A histidine on a helical face of the target, an anti-sigma factor antagonist from Actinomycetes, stands beside a largely nonpolar patch flanked by two arginines. An 84-residue minibinder lies across this site. Nothing here is measured in a laboratory: structures and outcomes alike are computed predictions.

Target sequence: MISMLDPRHVGPHTVVEVAGEIDVTSAPALRDALLGLLNRGAESLVVDLRAVTVIDSTGAGSLLRVFHRQSLLGGAVHFVADQPAVLNVFHVMQLTGRLHVTPSVSAVEACCPTLSTSMNLGQRRLATS

Starting binder: SNNMSLKEQIGLAEFIEEVLLFVLYQAGDDMEEIVKKLFENFKKMDKKVALIAFKRMYERYKDSDDEKARKLAKILKKIVDENA

The binder's first helix sets Phe15 and Phe22 into the patch and runs past the histidine, His68, while its second helix covers the target's Val92, Leu95 and Thr96. Binder Glu18 and Asp30 form salt bridges with target Arg65 and Arg98, respectively. Each design mutates the template, the best binder up to that point.

## Glutamate at 26

The first design mutates glutamine 26 to glutamate. This first-helix residue hydrogen-bonds to target Ser71 and lies against Arg98, with a backbone hydrogen bond as well. The prediction places the design about level with the template, which stands. Glutamate, nearly identical in shape, keeps all these contacts, and its charge brings no evident gain.

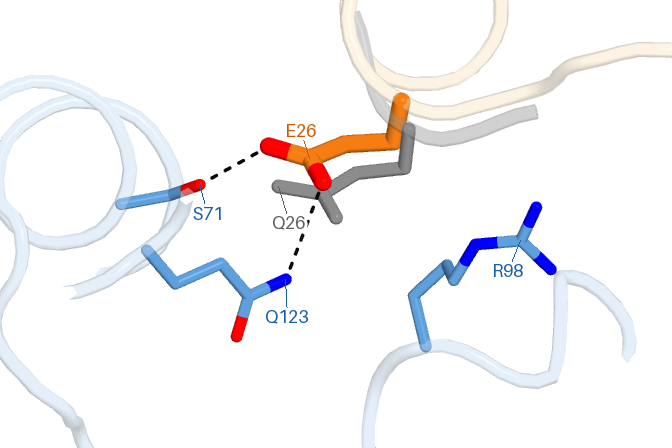
Glutamine 26 to glutamate near Ser71, Arg98 and Gln123, with the old side chain gray, the new one orange and target residues blue. Each close-up shows one of several predicted models, with close polar atoms joined by dashes; the text counts only contacts that most of the models share.

## Alanine at 18, tyrosine at 26

Glutamate 18 to alanine accompanies glutamine 26 to tyrosine. The glutamate touches target Leu64 and pairs with Arg65; the glutamine meets Ser71 and Arg98. With these mutations, predicted affinity falls. No reliable pose emerges, so new contacts cannot be read, and either the missing charge or the added bulk could be responsible.

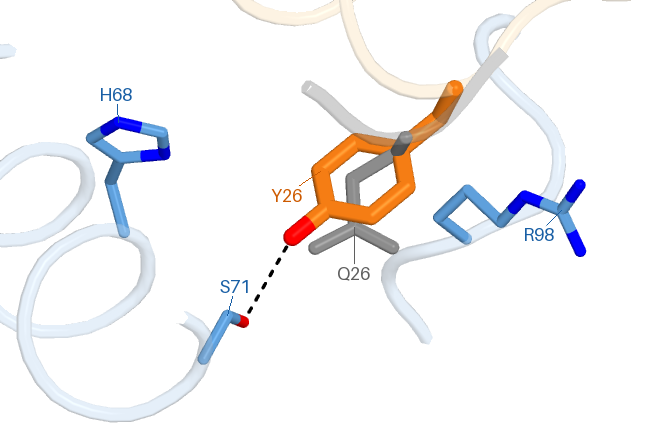
Glutamine 26 to tyrosine, with target His68, Ser71 and Arg98.

## Histidine at 22, glycine at 38

This design mutates phenylalanine 22 to histidine and leucine 38 to glycine. The ring contacts target Leu64, Phe67, Thr96, Arg98 and Leu99, and the second-helix leucine covers Val92, Leu95 and Thr96. The pair is expected to leave affinity roughly intact and is not kept. Histidine hydrogen-bonds to Thr96 and the Met93 backbone, and binder Val19 reaches Val92 and Met93. These gains may offset glycine's minimal contact and the lost bonds to Ser71 and Arg98.

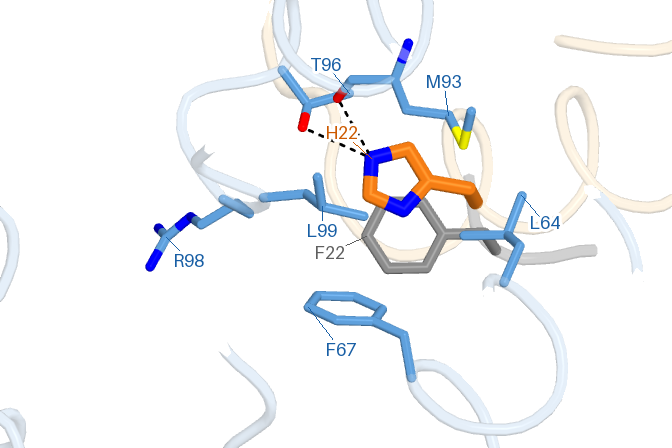
Phenylalanine 22 to histidine, with target Leu64, Phe67, Met93, Thr96, Arg98 and Leu99.

## Alanine at 8, histidine at 26

Glutamate 8 to alanine alters a residue that grazes target Ser57, and glutamine 26 to histidine alters the partner of Ser71 and Arg98. The modelled design performs on par with the template, which is retained. Alanine makes no lasting contact, while histidine keeps Arg98 and hydrogen-bonds to His68 instead of Ser71, suggesting that the Ser71 bond is replaceable.

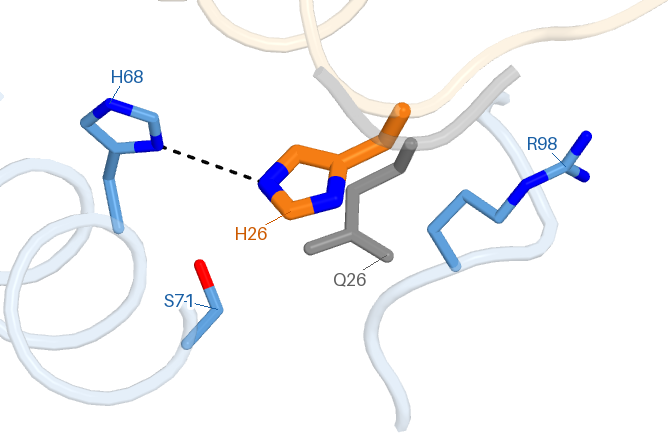
Glutamine 26 to histidine, with target His68, Ser71 and Arg98.

## Aspartate at 25

Tyrosine 25 to aspartate replaces a first-helix ring resting against target His68. The prediction places this design far above the template, and it becomes the new one. Aspartate stays against His68 and adds a hydrogen bond; binder Phe22 also reaches the histidine, while Leu38 leaves Leu95. A short carboxylate probably suits the imidazole better than a bulky ring, especially if the histidine carries some positive charge.

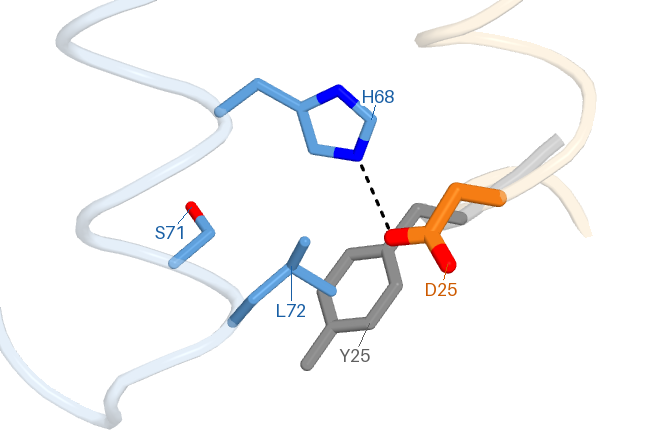
Tyrosine 25 to aspartate, with target His68, Ser71 and Leu72.

## Leucine at 26, isoleucine at 38

Glutamine 26 to leucine is paired with leucine 38 to isoleucine. In the current template, the glutamine lies against target Arg98 with its backbone hydrogen bond, and the leucine touches Val92. Predicted affinity rises, and both mutations are carried forward. Leu26 keeps only the backbone bond and Ile38 still meets Val92, so the contacts do not explain the gain, and neither mutation can be credited alone.

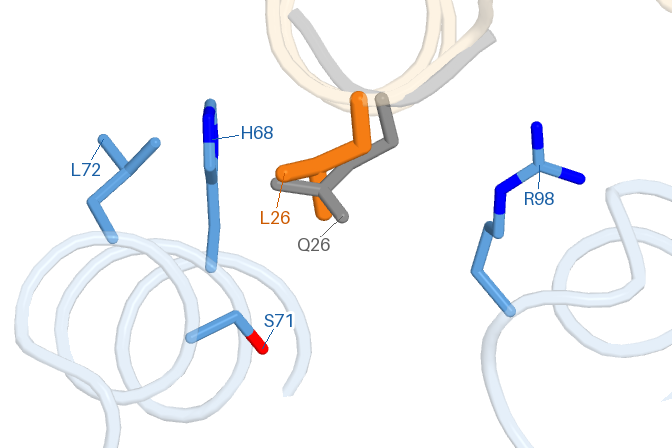
Glutamine 26 to leucine, with target His68, Ser71, Leu72 and Arg98.

## Phenylalanine at 4, glycine at 27

Two loop residues change, methionine 4 to phenylalanine and alanine 27 to glycine. The methionine has no stable target contact, and the alanine brushes Arg98. The combination is expected to lower affinity and is dropped. Neither new residue holds the target, and Arg98 loses its bonds to binder Leu26 and Asp30. Glycine may loosen the loop, although its effect is not isolated.

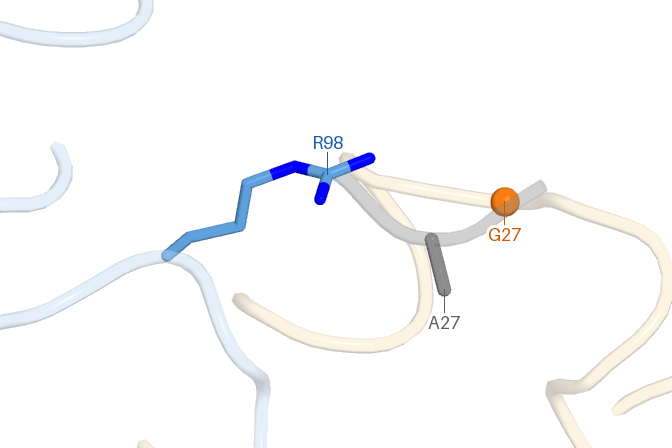
Alanine 27 to glycine, with target Arg98.

## Leucine at 15

Phenylalanine 15 to leucine changes a ring spanning target Ser57, Ala60, Gly61, Val92 and Met93. The modelled design performs worse than the template. Leucine reaches only Ser57 and Ala60. The small residues here leave room for a broad side chain, and leucine is probably too small to bridge across to Val92 and Met93.

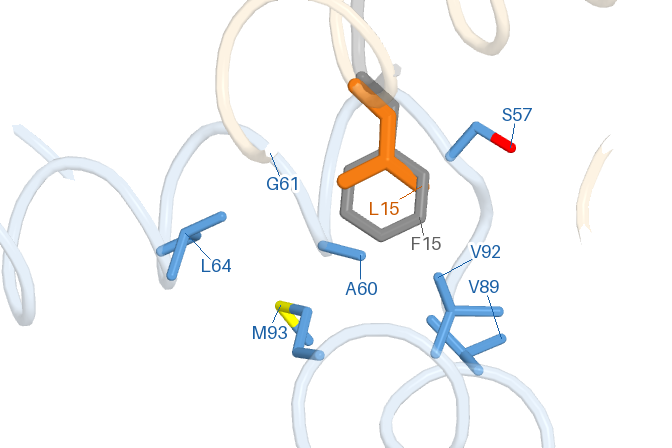
Phenylalanine 15 to leucine, with target Ser57, Ala60, Gly61, Leu64, Val89, Val92 and Met93.

## Tyrosine at 23

Valine 23 to tyrosine enlarges a first-helix residue that only skims target Thr96. The prediction places the design far below the template. Tyrosine rests more fully on Thr96, but binder Asp25 loses its hydrogen bond to His68. The extra bulk plausibly displaces the helix.

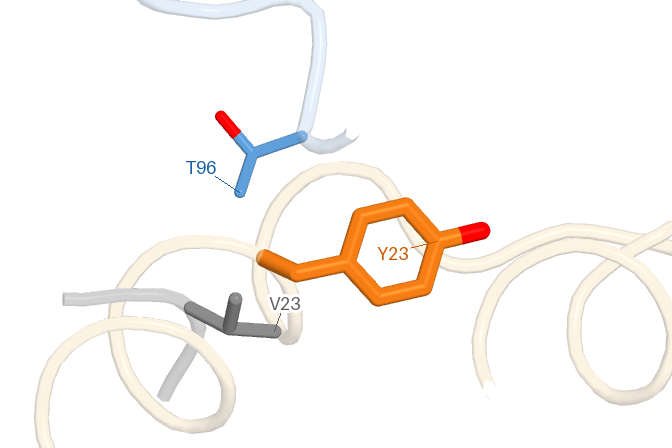
Valine 23 to tyrosine, with target Thr96.

## Phenylalanine at 27

Alanine 27 to phenylalanine enlarges the loop residue in light contact with target Arg98. Predicted affinity falls sharply. The ring finds no lasting partner, binder Asp25 leaves His68 entirely, and Phe15 replaces Val19 against Leu64. The binder appears to shift to accommodate the ring.

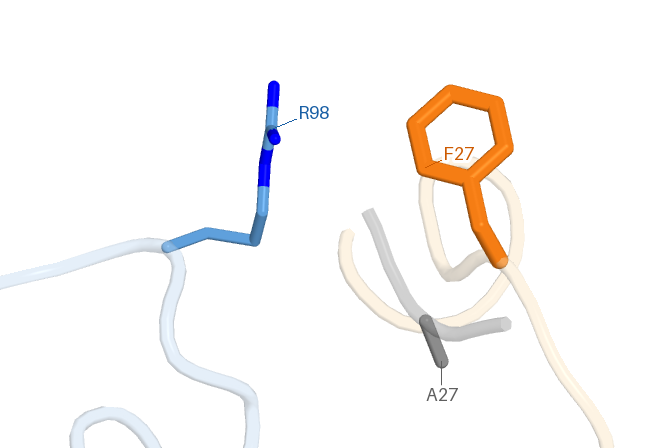
Alanine 27 to phenylalanine near target Arg98, with the old binder laid onto the new pose.

## Leucine at 15, alanine at 28

Phenylalanine 15 to leucine returns with glycine 28 to alanine. The ring bridges the target's Ser57 and Met93 regions, and the loop glycine grazes Arg98. Together they are expected to lower affinity greatly. Leucine again keeps only Ser57 and Ala60, and alanine has no steady contact. Binder Phe22 loses Leu64, and the Asp30 salt bridge breaks. Since leucine alone costs less, alanine seems to add to the penalty in this setting.

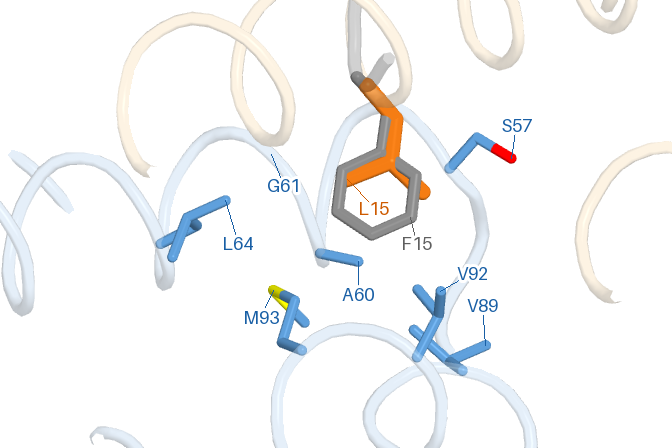
Phenylalanine 15 to leucine, with target Ser57, Ala60, Gly61, Leu64, Val89, Val92 and Met93.

## Methionine at 22, alanine at 28

Phenylalanine 22 to methionine joins glycine 28 to alanine. The ring touches target Leu64, Phe67, His68, Thr96 and Arg98, while the glycine is just within reach of Arg98. The modelled design performs about as well as the template, which stays. Flexible methionine keeps those partners and adds Met93 and Leu99; alanine holds none. Binder Glu14 pairs with Arg65 and Glu18 gains a backbone hydrogen bond with His68, perhaps compensating as Asp25 releases His68 and Leu26 releases Arg98.

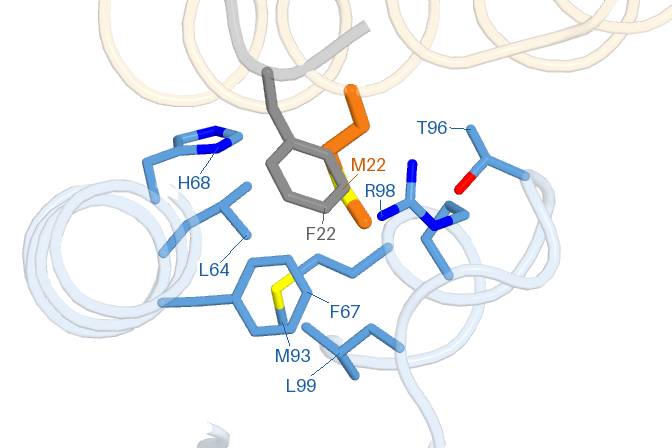
Phenylalanine 22 to methionine, with target Leu64, Phe67, His68, Met93, Thr96, Arg98 and Leu99.

## Alanine at 16

Isoleucine 16 to alanine shortens a first-helix residue with no persistent target contact. The prediction places the design roughly level with the template, and it is not adopted. Alanine likewise stays clear of the target, which probably explains the tolerance.

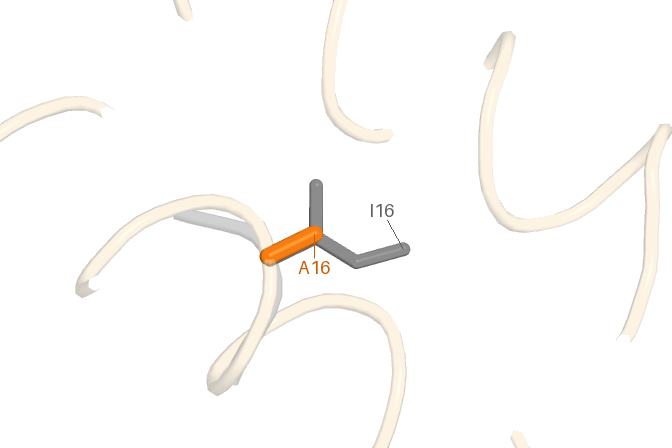
Isoleucine 16 to alanine, with no target residue close enough to be drawn.

## Methionine at 22, leucine at 34

Phenylalanine 22 to methionine, in the middle of the patch, is now combined with isoleucine 34 to leucine, where the second helix meets target Thr96. Predicted affinity falls. Leucine keeps Thr96, but methionine holds only Leu64, Phe67 and Thr96, giving up the ring's contacts with His68 and Arg98. Its reach seems to depend on the accompanying mutation, so blame cannot be apportioned.

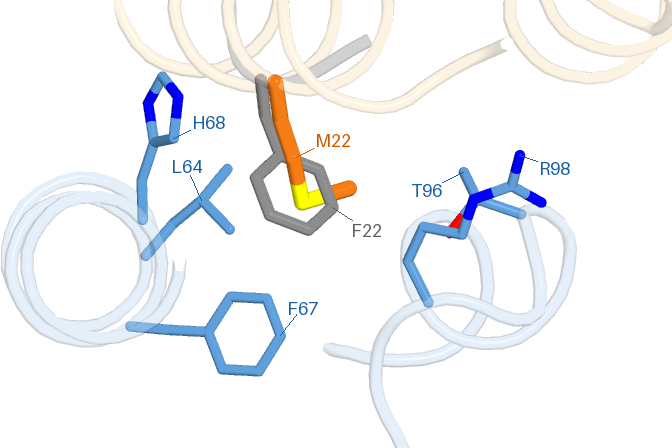
Phenylalanine 22 to methionine, with target Leu64, Phe67, His68, Thr96 and Arg98.

## Isoleucine at 21, tyrosine at 37

Leucine 21 to isoleucine alters a residue lying against target His68, and lysine 37 to tyrosine alters one that brushes Leu95. The pair is expected to lower affinity substantially. Isoleucine scarcely reaches His68, tyrosine has no stable partner, and binder Phe15 trades Val92 and Met93 for Leu64. Either mutation could drive this apparent reseating.

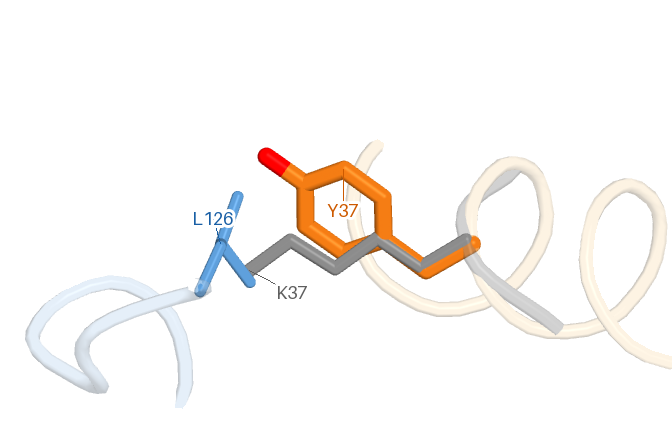
Lysine 37 to tyrosine near target Leu126, with the old binder laid onto the new pose.

## Tyrosine at 34

Isoleucine 34 to tyrosine changes the second-helix residue resting on target Thr96. The modelled design performs far worse than the template. Tyrosine touches Leu95 and Thr96 and hydrogen-bonds to the Leu95 backbone. Despite some new contacts elsewhere, binder Phe15 loses Val92, Val19 loses Leu64, and Asp25 loses its His68 hydrogen bond. The ring probably pushes the first helix out of position.

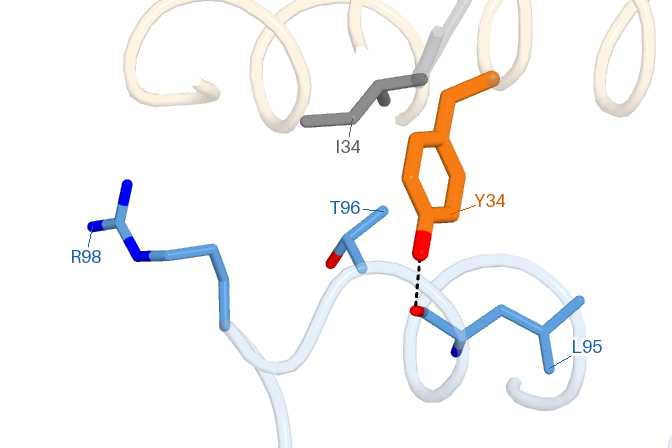
Isoleucine 34 to tyrosine, with target Leu95, Thr96 and Arg98.

## What the site favors

The best design carries tyrosine 25 to aspartate, glutamine 26 to leucine and leucine 38 to isoleucine. It has a confidently modelled interface and is predicted to bind far better than the starting binder.

Final binder: SNNMSLKEQIGLAEFIEEVLLFVLDLAGDDMEEIVKKIFENFKKMDKKVALIAFKRMYERYKDSDDEKARKLAKILKKIVDENA

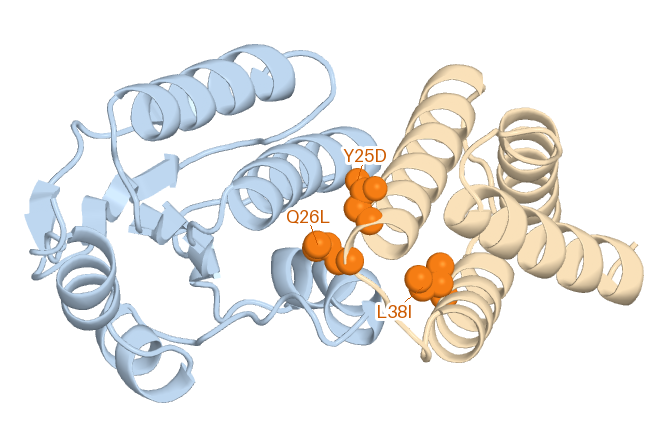
The final complex, with the target pale blue, the binder pale orange and the side chains that differ from the start as orange spheres.

The predictions favor a broad aromatic ring at binder position 15, spanning target Ala60 and Gly61 to Val92 and Met93, and a short acidic side chain at 25 to hydrogen-bond with His68. Phenylalanine at 22 covers Leu64, Phe67 and Thr96, though histidine and methionine are tolerated in some combinations. Aliphatic residues at 19, 21, 34 and 38 meet Leu64, His68, Thr96 and Val92, respectively. The best design also retains acids at 18 and 30 opposite the two arginines, while position 26 accepts several side chains and bonds to Arg98 through its backbone.

The predictions disfavor shrinking position 15 to leucine and placing aromatic bulk at 23, 27 or 34. Each of those enlargements costs the hydrogen bond between Asp25 and His68, and added local contact does not appear to repay a disturbed fit along the first helix.